# Designing a minibinder against an Actinomycetes helix-turn-helix protein

The target is a helix-turn-helix protein from Actinomycetes.

Target sequence: MTERIRPEVAVAVGRRIRALRSEAGLSVAQLGEASDVSRRMLTQIELGQANPSLGTVDRIASALGTTFAALVGLTGDGTAGSVGPVGSPHPPEGSPEGSPEGSPDGVLVWSTPAGSWGRLLTAVETDRHAVEMWRWHFVAGDSYRTSPDAGTPDTMVHVLRGRLRVRPVTEGVPVVEVQEPGTTRITDRSAYHLGAASAEADCMFVVMVPRGV

Starting binder sequence: MEFPSKRAYYQYKQLKVLAENAAAADPRVAEFLKRPEYQELVRQLLRGELSAFEVAAIVKERA

Predicted complex (target, then binder):
């Protein structure tokens, strides 16, 4: 199970976390208390020297009243640091498709040595929610664990290729498998693992989170 | 205390930190935090209508 974010994203996120904490006049210890992250771990995250899970970053973002999408520059709504999305150059002529960071297809947040990945493509925020659009690619044997918030609206999933497996963490809750072309909603509020039930699976996720208020 | 979401929980914890800092710096804030008006701001935060930083700014302005 590999739920840690990519180092390049972790560095950018850490810089933004420190900026927001400093603007708020908070010590590392105070933000750590507010986010249930130890002082040492938070210091390492801010320096770009930790490899945190997305869940850990989400707790910090929630405490700061922002979202992961805003920390990586994918929302345009007045967050600190008026920079665009992380890296957005056109691919060089003849380059392999899918340049590392800075792809016009959002931010590459997670990847594995076997070739699985997750990209946060874009997000919008309303007064009550952040709406995030993700693209996931899984190679068999890899999985990604996620844990929706209580009261979160259903996650919408569209399978573009292959067979996606959604395996709830809770014992006794059935595994759901969705074959291309297929659309489903994940209605379970418990944590679950995403993976491929075929050699590969590609899907789109639309997930809504309450804004941290 | 039960919270409607993980985000509300972390926002509430952040508000507690901000309020403690402000009350330590200003006795008028410490007194304001005891008033029913503050309790309504906390309810608005828990409902997602205000962020922790927005509540803190309102408290600073109104104390």
């Amino acid at each position: 199970m590999t739920e840690r974010i990519r180092p390049e994203v972790a560095v950018a996120v850490g810089r933004r976390i420190r900026a927001l904490r400093s603007e708020a006049g908070l010590s590392v210890a105070q933000l750590g208390e507010a986010s249930d992250v130890s002082r040492r771990m938070l210091t390492q995250i801010e320096l770009g020297q930790a490899n945190p899970s997305l869940g850990t970053v989400d707790r910090i973002a929630s405490a700061l009243g922002t979202t992961f999408a805003a920390l990586v520059g994918l929302t345009g709504d007045g967050t600190a640091g008026s920079v665009g999305p992380v890296g957005s150059p056109h691919p060089p002529e003849g380059s392999p498709e899918g340049s590392p960071e800075g792809s016009p297809d959002g931010v590459l947040v997670w990847s594995t040595p076997a070739g699985s990945w997750g990209r946060l493509l874009t997000a919008v925020e309303t007064d009550r929610h952040a709406v995030e659009m993700w693209r996931w690619h899984f190679v068999a044997g890899d999985s990604y664990r996620t844990s929706p918030d209580a009261g979160t609206p259903d996650t919408m999933v569209h399978v573009l290729r292959g067979r996606l497996r959604v395996r709830p963490v809770t014992e006794g809750v059935p595994v759901v498998e969705v074959q291309e072309p297929g659309t489903t909603r994940i209605t379970d509020r418990s944590a679950y693992h995403l993976g491929a039930a075929s050699a590969e699976a590609d899907c789109m996720f639309v997930v809504m989170v309450p804004r941290g208020v | 205390m039960e919270f409607p979401s993980k985000r509300a929980y972390y926002q509430y914890k952040q508000l507690k930190v901000l309020a403690e800092n402000a009350a330590a710096a200003d006795p008028r804030v410490a007194e304001f935090l005891k008033r029913p008006e503050y309790q309504e701001l906390v309810r608005q935060l828990l409902r997602g209508e205000l962020s922790a930083f927005e509540v803190a700014a309102i408290v600073k302005e109104r104390a």

All structures here are computer models of the binder with its target, and all outcomes are predictions drawn from them, not measurements.

Round 1. The first mutation is Lys6→Tyr, in the binder's first helix. Lys6 reaches a target loop, forming a salt bridge with Asp149 and a hydrogen bond to the backbone of Ser147. The variant ranks worse than the starting design, and the model cannot place it reliably. Tyrosine probably cannot reproduce the contacts of a flexible, positively charged side chain, so Lys6 stays.

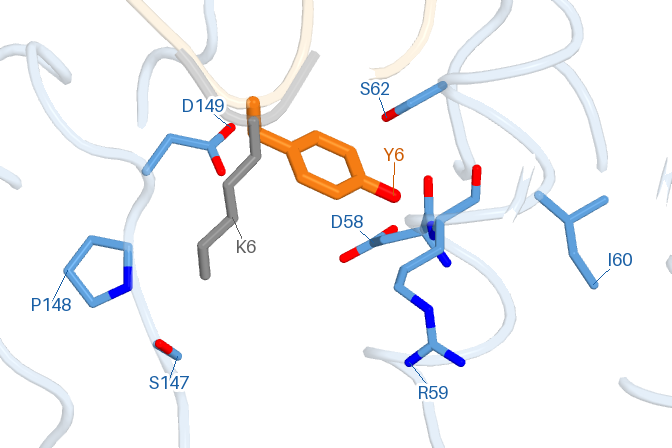
Lys6→Tyr, overlaid on the earlier pose near target Ser147 and Asp149, with the old side chain gray, the new one orange and target residues blue. The close-ups each come from a single predicted structure, whose polar contacts are dashed; the discussion ignores those that don't recur across predictions.

Round 2. Farther along the same helix, Asn21→His replaces a residue that hydrogen-bonds to the target's Gln30. This variant underperforms in silico, and its position on the target is uncertain. Histidine can also form hydrogen bonds, but its larger ring may not fit where the small amide does.

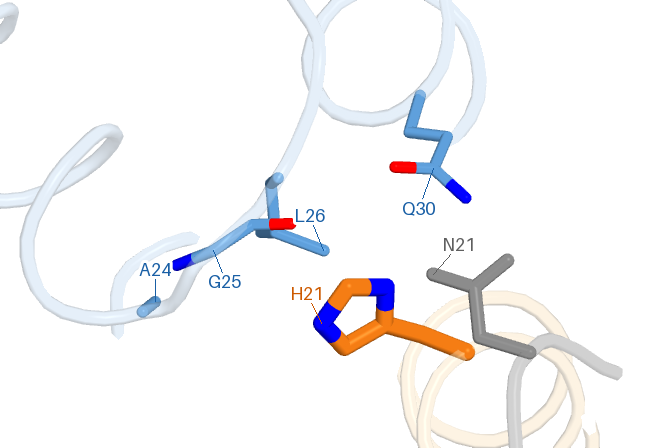
Asn21→His beside target Leu26 and Gln30.

Round 3. Gln14→Leu alters the middle of the first helix, where the glutamine rests against target Ala34 and Ala63 and hydrogen-bonds to the backbone of Ala63. The mutation is predicted to improve binding greatly, and the variant becomes the best design so far. Leu14 gives up the hydrogen bond, keeps the contact with Ala34 and reaches target Leu26. This patch is nonpolar, so covering it with a hydrocarbon side chain is probably more favorable than burying an amide there. Elsewhere, binder Lys6 loses its salt bridge to target Asp149, while both Lys6 and Arg7 gain backbone hydrogen bonds to that residue.

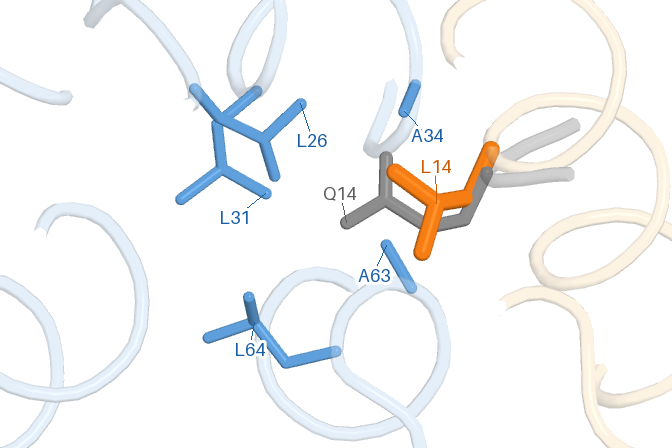
Gln14→Leu among target Leu26, Ala34 and Ala63.

Round 4. With Leu14 carried forward, the next mutation is Tyr10→Asn. One helical turn from Leu14, the tyrosine lies against target Ser35, Asp36, Arg59, Ser62 and Ala63. The variant ranks far worse than the best design so far and yields no dependable binding arrangement. Asparagine is likely too small to span the two stretches of target chain that the ring touches.

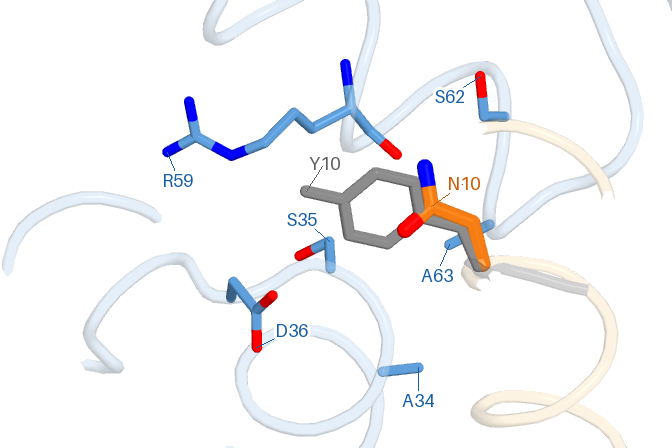
Tyr10→Asn, overlaid on the earlier pose near target Ser35, Asp36 and Arg59.

Round 5. Tyr10→Met puts a long, nonpolar side chain in place of the ring that bridges the target's Ser35 and Arg59 regions. Predicted binding is severely impaired, and the model settles on no clear placement. Hydrophobicity alone seems insufficient, perhaps because methionine lacks a flat, rigid face.

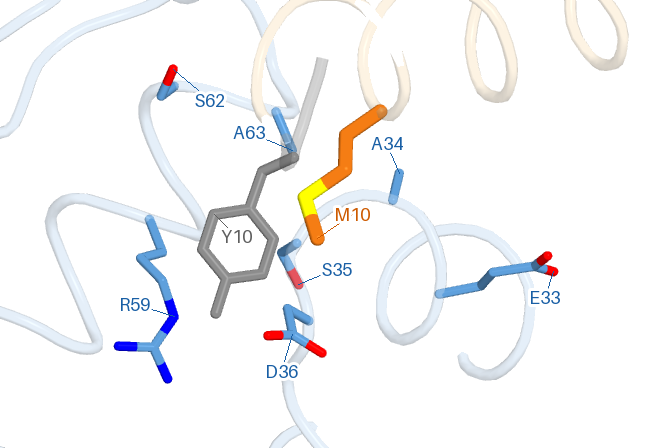
Tyr10→Met amid target Ser35, Asp36, Arg59 and Ser62.

Round 6. Tyr10→Glu brings a negative charge to the site where the ring touches both Arg59 and Asp36 of the target. It underperforms by a wide margin in silico, leaving the complex poorly defined. Any attraction to Arg59 is probably outweighed by the loss of the ring and by repulsion from Asp36.

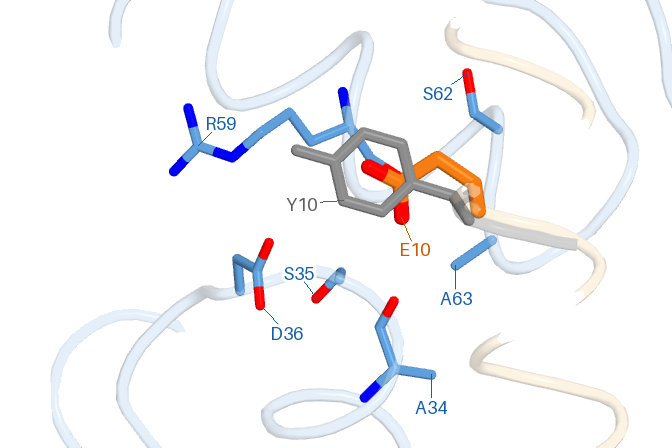
Tyr10→Glu, overlaid on the earlier pose near target Asp36 and Arg59.

Round 7. Tyr10→Pro exchanges the same broadly contacting aromatic ring for one that closes onto the binder's own backbone. The variant ranks much worse and cannot be positioned with confidence. Proline has little reach and lacks the backbone NH that a helix needs, so it may both vacate the site and distort the helix.

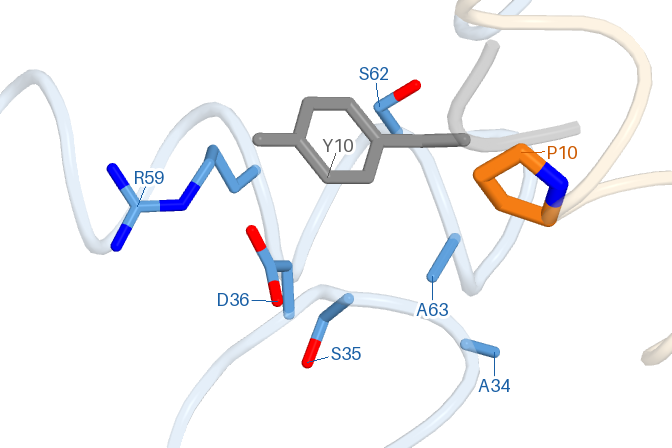
Tyr10→Pro facing target Ser35, Asp36, Ser62 and Ala63.

Round 8. Next door, Gln11→Asp replaces a residue that hydrogen-bonds to the backbone of target Ser62 and Ala63 at the end of a helix. The mutation is predicted to impair binding heavily, and no reliable complex emerges. A helix's C-terminal end exposes carbonyl oxygens, to which glutamine can donate hydrogen bonds. Aspartate, being shorter and negatively charged, probably cannot serve them.

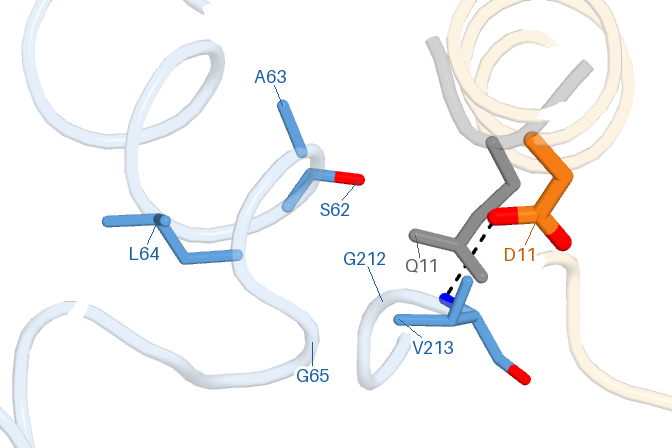
Gln11→Asp near target Ser62, Ala63 and Gly212.

Round 9. Glu20→Arg changes a position in the first helix that has no consistent contact with the target. The variant far outperforms the best design so far in silico and takes its place. Arg20 forms a salt bridge with target Glu33. The likely benefit is that an acid near another acid gives way to a long, basic side chain that can pair with it. Meanwhile, binder Arg7 trades its hydrogen bond to target Ser62 for one to the backbone of Arg211.

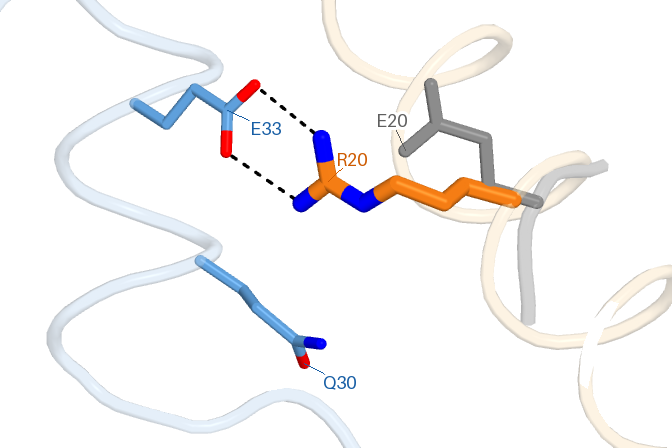
Glu20→Arg beside target Gln30 and Glu33.

Round 10. Tyr10→Asn is tried again, now on the design carrying Gln14→Leu/Glu20→Arg, in which the tyrosine still covers the same target residues. The variant ranks far worse, and its placement remains unresolved. The added salt bridge apparently cannot make up for the missing ring.

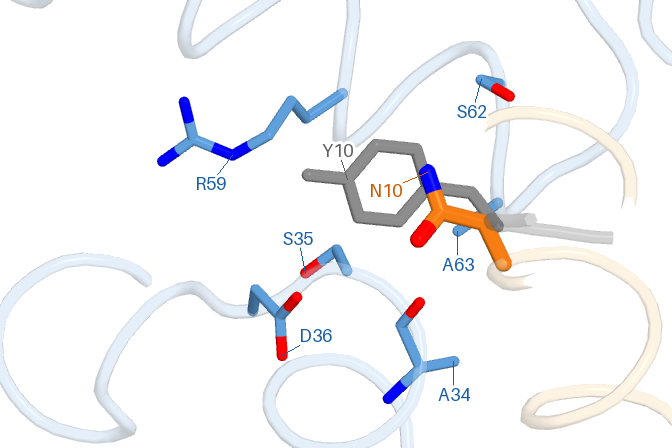
Tyr10→Asn near target Ser35, Asp36, Arg59 and Ser62.

Round 11. Lys6→Tyr is also repeated on this background, where the lysine hydrogen-bonds to the backbone of target Ser147 and has both a close contact and a backbone hydrogen bond with Asp149. The variant underperforms in silico. Tyr6 retains both interactions with Asp149 but loses the bond to Ser147. Binder Arg7 loses its bonds to target Asp149 and Arg211 and regains the one to Ser62, while binder Tyr10 gains one to Asp36. Together with round 1, this suggests that lysine suits the loop better even without a salt bridge.

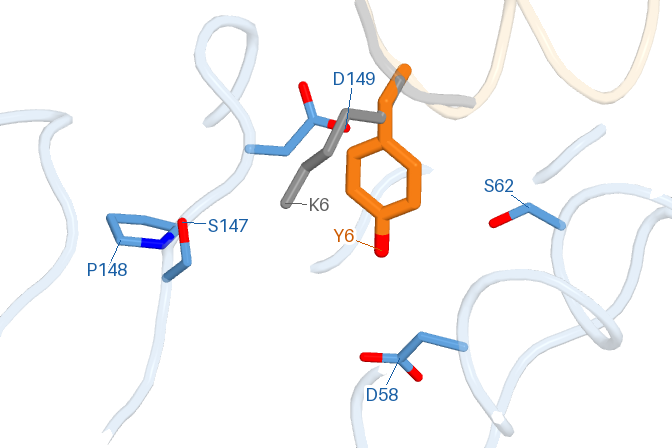
Lys6→Tyr alongside target Ser147, Pro148 and Asp149.

Round 12. Leu14→Ile substitutes an isomer for the leucine, which in the best design so far nestles against target Leu26, Ala34 and Ala63. A large loss of binding is predicted. Ile14 still touches Leu26 and picks up target Ala24, but leaves both Ala34 and Ala63, and binder Arg7 again bonds to target Ser62. Isoleucine branches closer to the backbone, which probably keeps it from fitting the patch as leucine does.

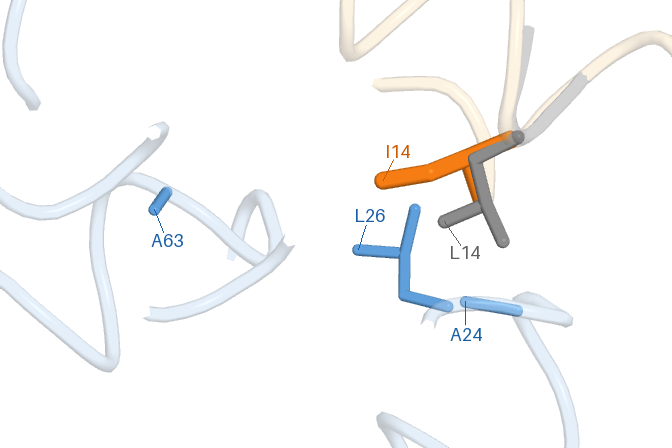
Leu14→Ile near target Ala24, Leu26 and Ala63, with the earlier binder overlaid on the new pose.

Round 13. Leu14→Arg places a long, charged side chain at the position that covers target Leu26, Ala34 and Ala63. The variant ranks much worse, with no trustworthy model of how it sits. These residues offer no counter-charge, so burying a guanidinium group against them is probably costly.

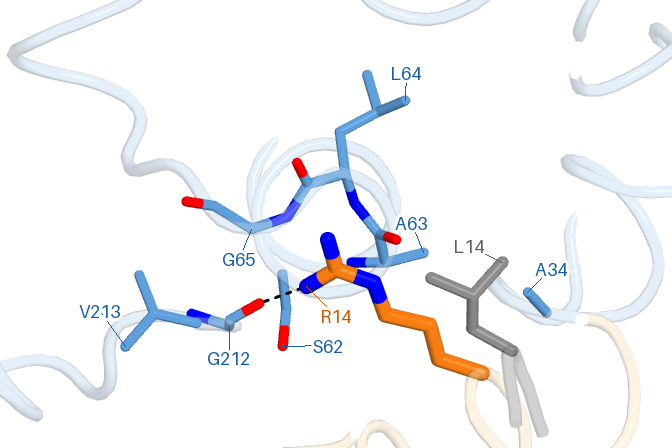
Leu14→Arg near target Ala34, Ala63 and Leu64.

Round 14. Leu14→Lys tests a slimmer basic residue in place of the leucine on that nonpolar patch. It is predicted to impair binding sharply, and the binder's position is again uncertain. Lysine's hydrocarbon stem seems a poor substitute for leucine's branched tip, and its amine presumably resists leaving water.

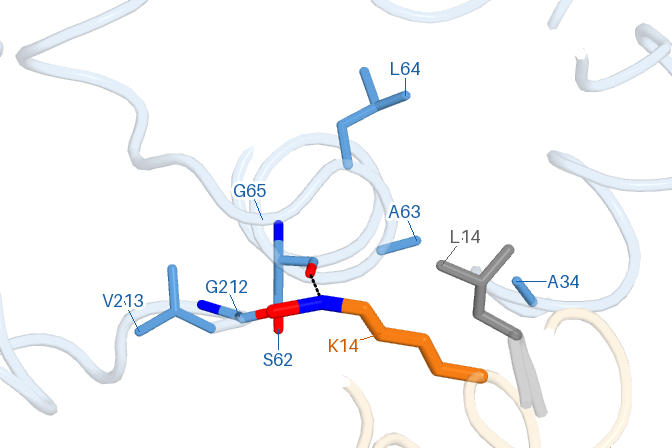
Leu14→Lys near target Ala34, Ala63 and Leu64.

Round 15. Tyr10→His offers a smaller, more polar ring to target Ser35, Asp36, Arg59, Ser62 and Ala63, the surface that tyrosine covers. The variant ranks about the same as the best design so far, which is kept. His10 preserves all those contacts and adds a hydrogen bond to the backbone of target Ala34. Binder Tyr9 now leans on target Asp36, while binder Leu14 loses touch with Ala63. Set against the other substitutions here, this suggests that a flat aromatic ring matters more than tyrosine's hydroxyl.

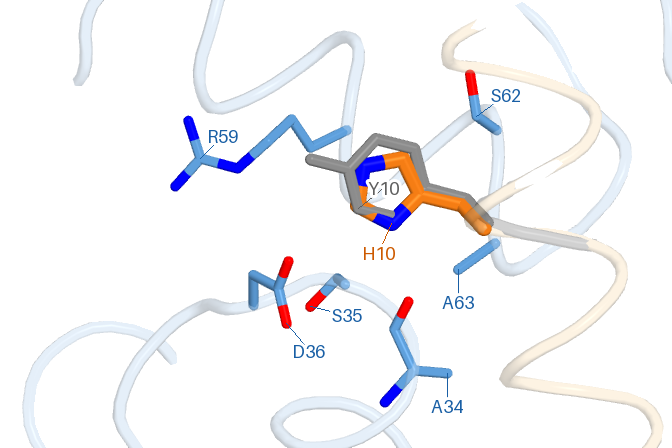
Tyr10→His among target Ala34, Ser35, Asp36 and Arg59.

The best design overall carries Gln14→Leu/Glu20→Arg. It ranks far better than the starting design, and its interface is modelled with confidence.

Final binder sequence: MEFPSKRAYYQYKLLKVLARNAAAADPRVAEFLKRPEYQELVRQLLRGELSAFEVAAIVKERA

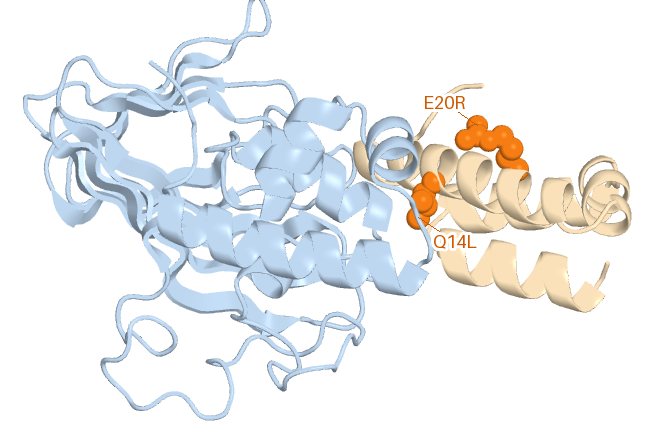
The final complex, with the target pale blue, the binder pale orange and the mutated side chains Leu14 and Arg20 as orange spheres.

Against this target, the predictions favor an interface carried mainly by the binder's first helix. At its center, position 10 needs an aromatic ring, tyrosine or histidine, across target Ser35, Asp36, Arg59, Ser62 and Ala63. Position 14 does best with leucine against target Leu26, Ala34 and Ala63. Around this core, the models favor Arg20 paired with target Glu33, and the hydrogen bonds from Lys6 to the target's Ser147 backbone, Gln11 to its Ser62 and Ala63 backbone, and Asn21 to its Gln30. Binder Arg7, Tyr9, Lys13, Val17, Ser51 and Phe53 also contact the target, but none was varied, so their preferences are untested.

The predictions argue against nonaromatic residues at binder position 10, isoleucine or basic residues at 14, acids at 11 and 20, and rings in place of Lys6 or Asn21.